A tyrosine near the end of the target chain stands out at this site, offering both an aromatic ring and a hydroxyl among mixed nonpolar and charged helical residues. The target is a DinB family protein from Paenibacillus, possibly a single domain of it, and the binder is an 84-residue minibinder.

Target sequence: MTNGTAKMKEQLFEEFELGMRTAWRLIGRIRPEQWSYRPADNMRTLQELVHHIASLPEVDVMIAKEATEDEVRAAEKTYARLDCDAEALTAAMGRGFEGLKQHYGAMSDEEFLHRATTPYYVNHPTLQSRWLLETVTHLFHHRSQLFQYVKALGHDVTMMDLYVL

Starting binder: SSLSISDDDDDDEDEGFEAFVELMKELKEKAISNFDDDDAAEEKDSLLEELLELWLEFVDSGDDNFLEALEAFAESEAYQKFMS

Modelled complex:
């Protein structure tokens, strides 16, 4: 019975979906004039943060598959061209998430647990299971940043908005 | 297939998974309750990462100490501080 690995994948997909759908709700609060908000000179604008979040599931799979830096940059540009279109950005993120589920869901247990791939930015192989785990935690990290941006802009958001759909 | 046949080994594995799911639920519920603290999400995410790493080690190794590891996590200073 291969129950343990399948349960882990399913749980990680559910955690990602929670993070994604709560991020979508936060993104939906952004008013047109707020997309250019930059909390500090050395921080992303809200627009740049949302673009990073929206591209995250697609880009993280590309990196796990050993995409080159040029390929990753090209993919990021497709999200940047969506500008401040929250609906288009969240729809694009959803498609990236479906691709993420297809990629990891089609893996055998052996491949998921033991195949390592190396990202373009560091010469250190990373297991496929570690890539999926880190994709979830990276989304949660940036969702926390998004929450702070939206709250700083005066929106009435609470911890409920991060954990209750 | 028949769901009428179960043995104690399957129940022990399910017990560890059920404990893991309950800990995840407790972390989320605590983060939701009474939190005006903007740092609560990051603290909860750090604890969730630790919990997910324990689960990955269990799935990878097949070791039967998962429930003990979960009990140690639940007794850790970081978890207890967050839950208090």
């Amino acid at each position: 019975m291969t129950n343990g690995t399948a349960k882990m994948k399913e749980q990680l997909f559910e955690e990602f979906e929670l993070g994604m759908r709560t991020a979508w709700r936060l993104i939906g609060r952004i008013r047109p004039e707020q997309w250019s908000y930059r909390p500090a000179d050395n921080m992303r604008t809200l627009q740049e943060l949302v673009h990073h979040i929206a591209s995250l599931p697609e880009v993280d799979v590309m990196i796990a598959k050993e995409a080159t830096e040029d390929e990753v940059r090209a993919a990021e540009k497709t999200y940047a061209r969506l500008d401040c279109d929250a609906e288009a950005l969240t729809a694009a993120m959803g498609r990236g998430f479906e691709g993420l589920k297809q990629h990891y869901g089609a893996m055998s247990d052996e491949e998921f647990l033991h195949r390592a791939t190396t990202p373009y930015y560091v010469n250190h192989p990373t297991l496929q299971s570690r890539w999926l785990l880190e994709t979830v935690t990276h989304l949660f990290h940036h969702r926390s940043q998004l929450f702070q941006y939206v709250k700083a802009l005066g929106h009435d958001v609470t911890m409920m908005d991060l954990y209750v759909l | 297939s028949s769901l009428s046949i179960s043995d104690d080994d399957d129940d022990d594995e399910d017990e560890g998974f059920e404990a893991f799911v309950e800990l995840m639920k407790e972390l989320k519920e605590k983060a939701i309750s009474n939190f005006d603290d903007d740092d609560a999400a990051e603290e909860k995410d750090s604890l969730l990462e630790e919990l997910l790493e324990l689960w990955l080690e269990f799935v990878d190794s097949g070791d039967d100490n998962f429930l003990e590891a979960l009990e140690a996590f639940a007794e850790s200073e970081a978890y207890q501080k967050f839950m208090s």

All structures here are computed, and whether binding rises or falls is a prediction that no measurement has checked. Each round makes substitutions in the incumbent, the best binder so far, and is judged against it.

## Round 1

Q: Is binding impaired by Ala31Glu with Asp45Ala?

A: Yes, it is predicted to be impaired. In the incumbent, Ala31 in helix 1 rests against the target's Tyr163, and Asp45 in helix 2 against its Phe140. The variant cannot be placed reliably, so its contacts are unknown. A charge beside the tyrosine ring may be unwelcome, but neither substitution can be singled out.

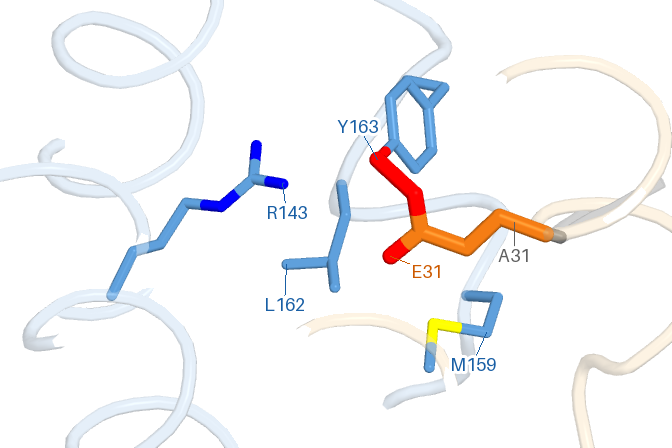
Ala31Glu is shown near target Arg143, Met159, Leu162 and Tyr163, with the old side chain gray, the new one orange and target residues blue. The close-ups each come from a single predicted structure, whose polar contacts are dashed; the description keeps to bonds found in a majority of the models.

## Round 2

Q: Does binding get worse or better with Ala41Leu?

A: Most likely neither, by prediction. Ala41 in helix 2 touches only the target's Met159, while leucine also reaches Ser144, Phe147, Leu162 and Tyr163. This largely nonpolar patch has room for a bigger side chain, yet the added contacts bring no clear benefit, and the incumbent stays.

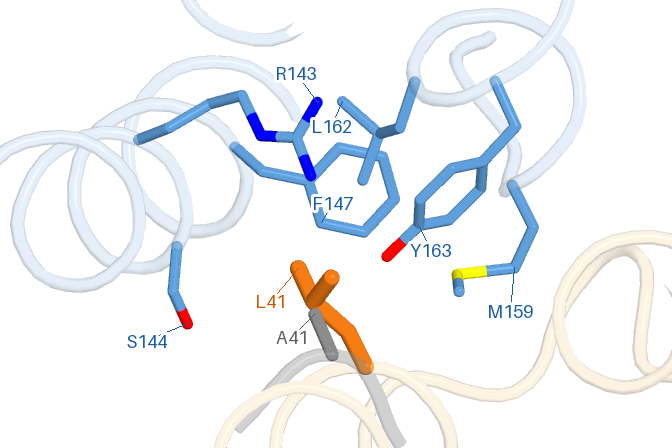
Ala41Leu is shown with target Ser144, Phe147, Met159, Leu162 and Tyr163.

## Round 3

Q: Is binding preserved, improved or reduced following Lys28Tyr and Asp60Tyr?

A: Reduced, in the model. Lys28 in helix 1 forms a salt bridge with the target's Glu15, while Asp60 in helix 2 only grazes its Leu113 and His114. Tyrosine cannot supply lysine's positive charge, which may matter. With no trustworthy pose for the variant, however, the cause stays open. Both substitutions are dropped.

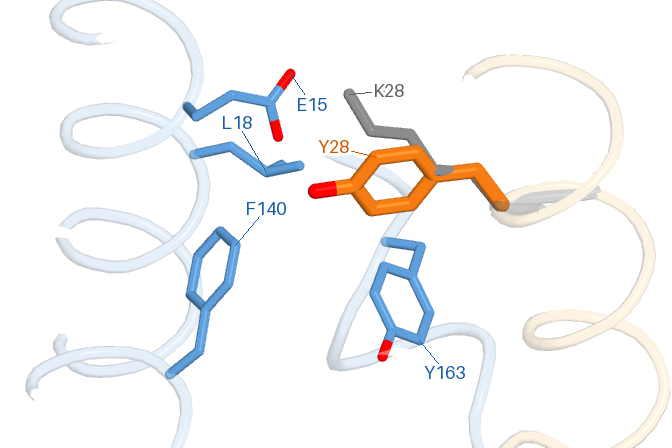
Lys28Tyr, laid onto the earlier design's pose, is shown with target Glu15, Leu18, Phe140 and Tyr163.

## Round 4

Q: Does Asp45Asn impair binding?

A: No, predicted binding is preserved. Asparagine keeps aspartate's contact with the target's Phe140 and adds hydrogen bonds to that residue's backbone and to Ser144. Meanwhile the binder's Lys28 loses its salt bridge with Glu15, so gains and losses may cancel. The incumbent keeps its aspartate.

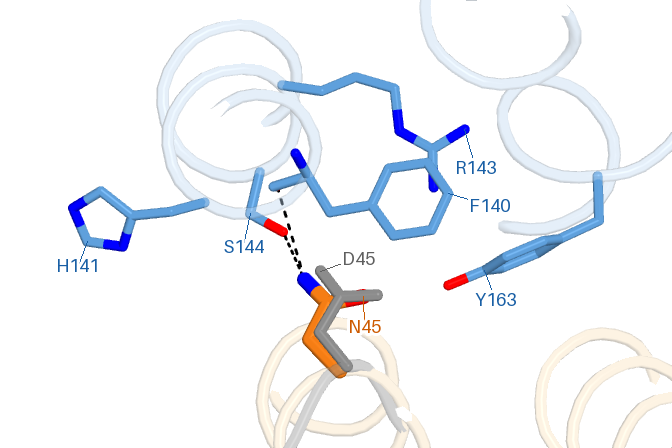
Asp45Asn is shown with target Phe140, His141, Arg143, Ser144 and Tyr163.

## Round 5

Q: Is binding worse or better with Asp38Glu and Glu49Gln?

A: Probably neither, as computed. Both sit in helix 2. Glu38 retains aspartate's salt bridge with the target's Lys151, and its longer chain lies against that lysine and Phe147. Gln49 touches the target's Thr137 as glutamate does. These conservative changes seem to keep the essential chemistry, and neither is adopted.

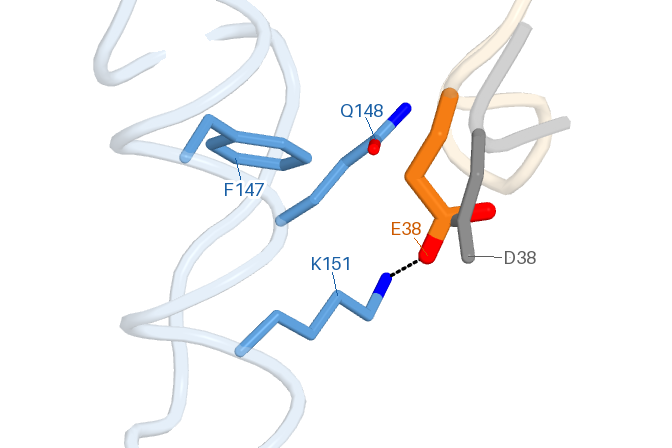
Asp38Glu is shown with target Phe147, Gln148 and Lys151.

## Round 6

Q: Following Glu53Thr, is binding preserved, improved or reduced?

A: Preserved, the model predicts. Glu53 in helix 2 lies against the target's Arg130 and pairs with its charge. Threonine makes a hydrogen bond to the arginine instead, and the binder's Glu42 gains one to the target's Ser144. A neutral polar partner appears adequate here, but the incumbent stands.

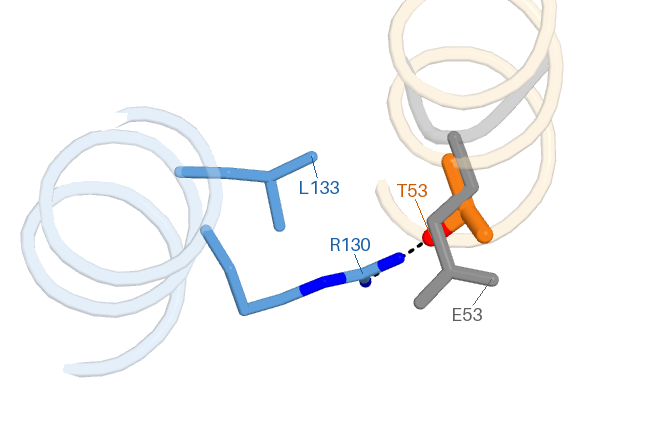
Glu53Thr is shown with target Arg130 and Leu133.

## Round 7

Q: Is binding impaired by Lys44His?

A: Not at all; it is predicted to be greatly enhanced. Lys44 in helix 2 touches the target's Tyr163 but holds a positive charge close to its Arg143. Histidine, usually uncharged, keeps the tyrosine contact and hydrogen-bonds to it as well. Relief from repulsion and a well-placed polar ring probably both contribute. This variant becomes the incumbent.

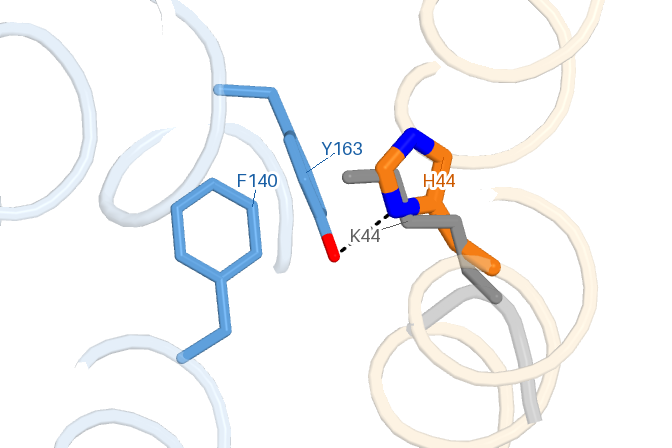
Lys44His is shown with target Phe140 and Tyr163.

## Round 8

Q: Does binding get worse or better with His44Phe?

A: Worse, most likely, going by the prediction. Phenylalanine sits against the target's Phe140 and Tyr163 but cannot make histidine's hydrogen bond to the tyrosine. The binder's Asp45 also loses a hydrogen bond to Tyr163. A ring alone seems insufficient, and His44 stays.

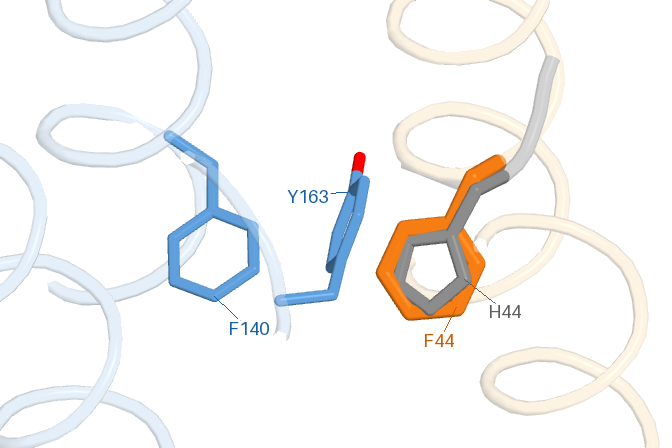
His44Phe is shown with target Phe140 and Tyr163.

## Round 9

Q: Is binding preserved, improved or reduced following His44Met?

A: Reduced, as modelled. Methionine touches the target's Met159 and Tyr163, again without the hydrogen bond. The binder's Asp45 gains a salt bridge with Arg143, while its Val59 slips away from Thr5 and Leu113. Phenylalanine and methionine both avoid lysine's charge yet trail histidine, suggesting that the hydrogen bond matters in itself. His44 is retained.

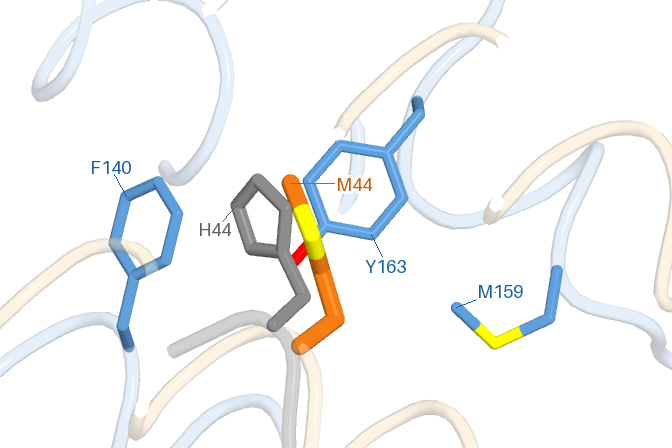
His44Met is shown with target Phe140, Met159 and Tyr163.

## Round 10

Q: Do Met24Ser and Lys28His impair binding?

A: Yes, the prediction is weaker binding. In helix 1, Met24 covers the target's Gln11 and Glu15, whereas the small serine only brushes Glu15. His28 leans on the target's Tyr163 and gives up lysine's salt bridge with Glu15. Lost bulk, lost charge or both could be responsible, and the pair is discarded.

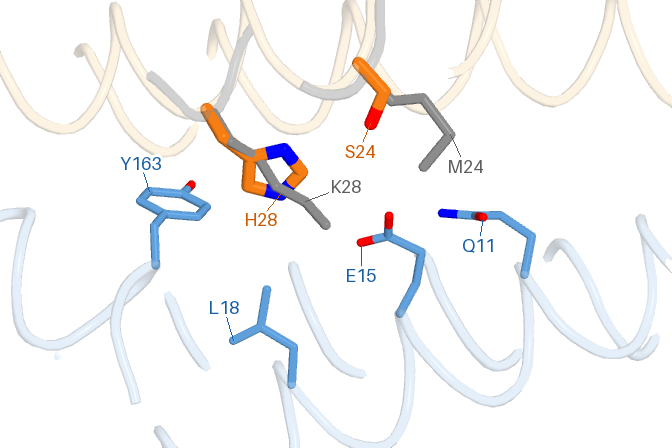
Met24Ser and Lys28His are shown with target Gln11, Glu15, Leu18 and Tyr163.

## Round 11

Q: Would binding be worse or better with Leu52Trp?

A: Much worse, by prediction. Leu52 in helix 2 nestles against the target's Leu12 and Leu133, a natural match of aliphatic side chains. Tryptophan is probably too bulky for that space, although the variant yields no dependable structure in which to check. Leucine stays.

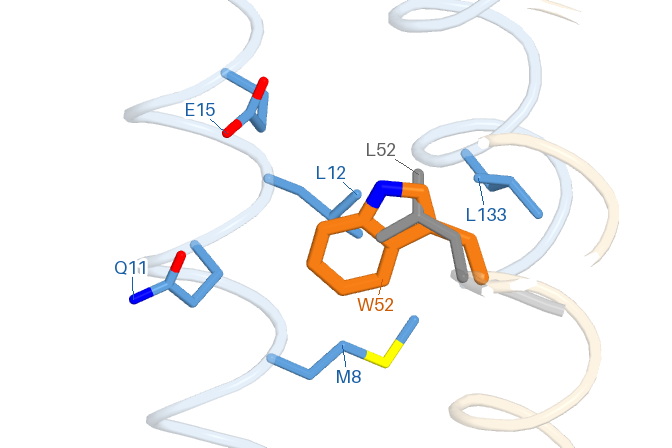
Leu52Trp is shown with target Met8, Gln11, Leu12, Glu15 and Leu133.

## Round 12

Q: Following Glu13Arg and Ala41Ile, is binding preserved, improved or reduced?

A: Improved, in the model. Glu13, in a loop, hardly meets the target's Asn3, and arginine finds no lasting partner. Ile41 extends alanine's Met159 contact to the target's Ser144, Phe147 and Leu162, while the binder's Lys28 picks up Leu18.

Filling the nonpolar patch is a plausible explanation, but isoleucine is not tested alone, and leucine covers similar ground without benefit in round 2, on an earlier design. Both substitutions enter the incumbent.

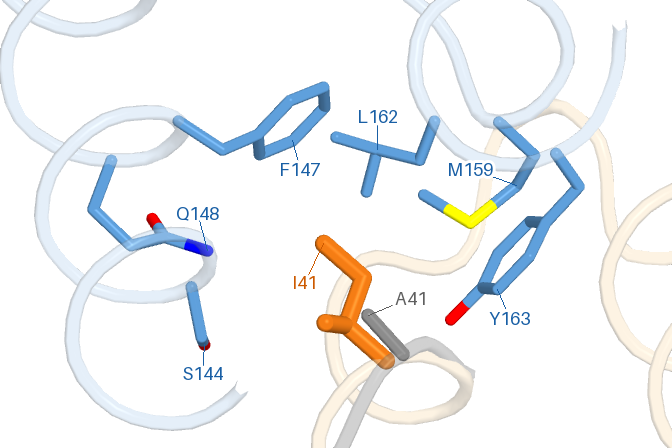
Ala41Ile is shown with target Ser144, Phe147, Met159 and Leu162.

## Round 13

Q: Is binding impaired by Glu53Asp with Leu56Ile?

A: Yes, impaired, according to the prediction. Asp53 keeps glutamate's salt bridge with the target's Arg130. Leu56, one turn along helix 2, touches the target's Ser129, Arg130 and Leu133, but isoleucine misses the arginine. Branching nearer the backbone may fit less well, though the shorter acid could also contribute. Neither is kept.

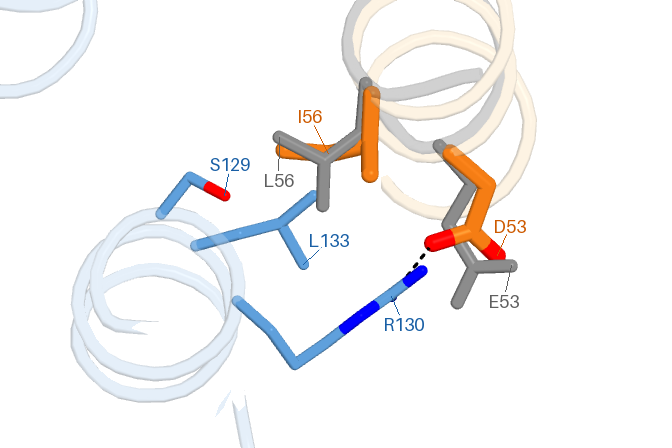
Glu53Asp and Leu56Ile are shown with target Ser129, Arg130 and Leu133.

## Round 14

Q: Does binding get worse or better with Phe17Leu and Ala31Gly?

A: Far worse, the model suggests. In helix 1, Phe17 lies against the target's Lys7 and Ala31 against its Tyr163. Both substitutions remove nonpolar surface, and glycine tends to loosen helices. The variant's position on the target is too uncertain to show which matters, and the incumbent is unchanged.

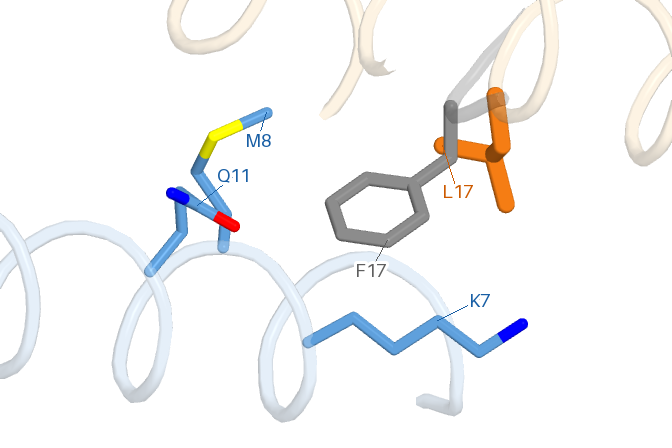
Phe17Leu, laid onto the earlier design's pose, is shown with target Lys7, Met8 and Gln11.

## Round 15

Q: Is binding preserved, improved or reduced following Met24Ile and Phe35Glu?

A: Improved, as computed. Ile24 keeps methionine's contact with the target's Gln11 but not with Glu15. Phe35, in a loop, rests on the target's Thr158 and Met160, whereas glutamate just skims Met159. The binder's Lys28 gains contact with Tyr163. Since both substituted positions touch less of the target, the contacts do not readily explain the gain. The pair is carried forward.

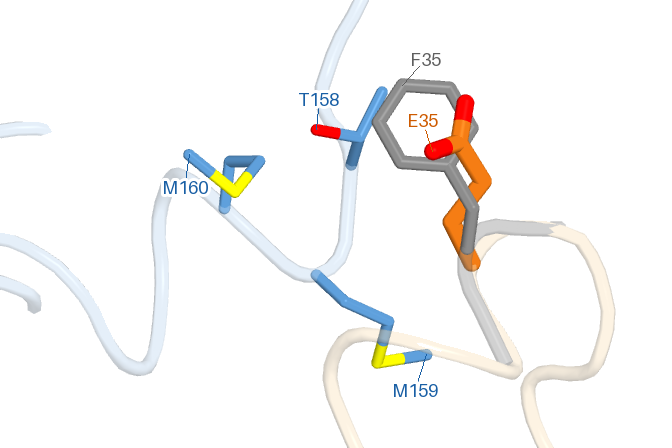
Phe35Glu is shown with target Thr158, Met159 and Met160.

## Round 16

Q: Does Phe17Gln impair binding?

A: Yes, predicted binding is impaired. Phe17 here spans the target's Lys7 and Met8, while glutamine touches only Lys7. The binder's Phe20 also loses Met8, although its Trp55 gains Lys7 and Gln11. A polar amide is probably poorer cover for methionine than an aromatic ring, so Phe17 stays.

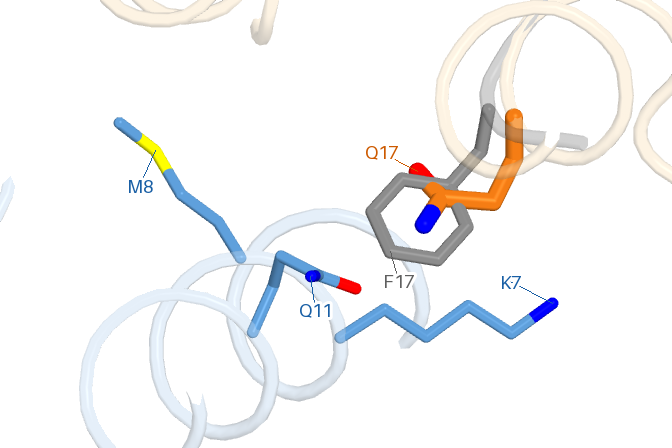
Phe17Gln is shown with target Lys7, Met8 and Gln11.

## What this target wants

The best design is the incumbent from round 15, carrying Glu13Arg, Met24Ile, Phe35Glu, Ala41Ile and Lys44His. It has a confidently modelled interface and is predicted to bind far better than the starting binder.

Final binder: SSLSISDDDDDDRDEGFEAFVELIKELKEKAISNEDDDDAIEEHDSLLEELLELWLEFVDSGDDNFLEALEAFAESEAYQKFMS

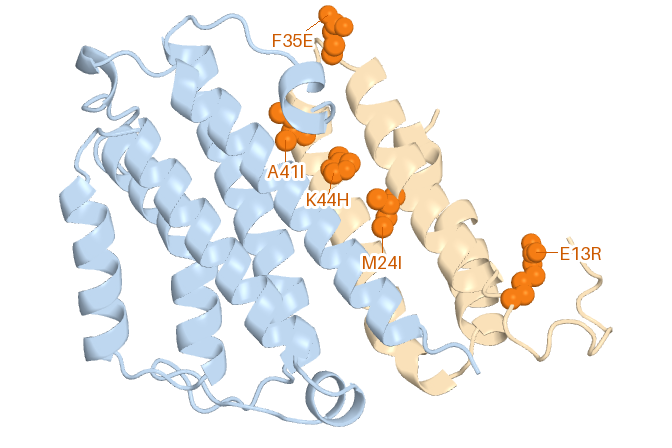
The final complex is shown with the target pale blue, the binder pale orange and side chains that differ from the start as orange spheres.

The predictions most clearly favor histidine at binder position 44, where it lies against the target's Phe140 and Tyr163 and hydrogen-bonds to the tyrosine. Lysine, with its charge near Arg143, fares worse, as do nonpolar replacements.

Along the rest of the interface, they favor well-fitted nonpolar side chains: the binder's Phe17 over the target's Lys7 and Met8, and Leu52 against Leu12 and Leu133. With less certainty, since the evidence comes from paired substitutions, they favor Ile24 by Gln11, Ala31 by Tyr163, Ile41 by Phe147, Met159 and Leu162, and Leu56 by Arg130 and Leu133.

The best design also pairs its Lys28, Asp38 and Glu53 with the target's Glu15, Lys151 and Arg130, though the tested polar alternatives at 38, 45, 49 and 53 can leave predicted binding intact. The predictions argue against tryptophan at 52, glutamine at 17 and, more tentatively, replacing Lys28 or Ala31. Extra contacts alone do not guarantee a better predicted binder.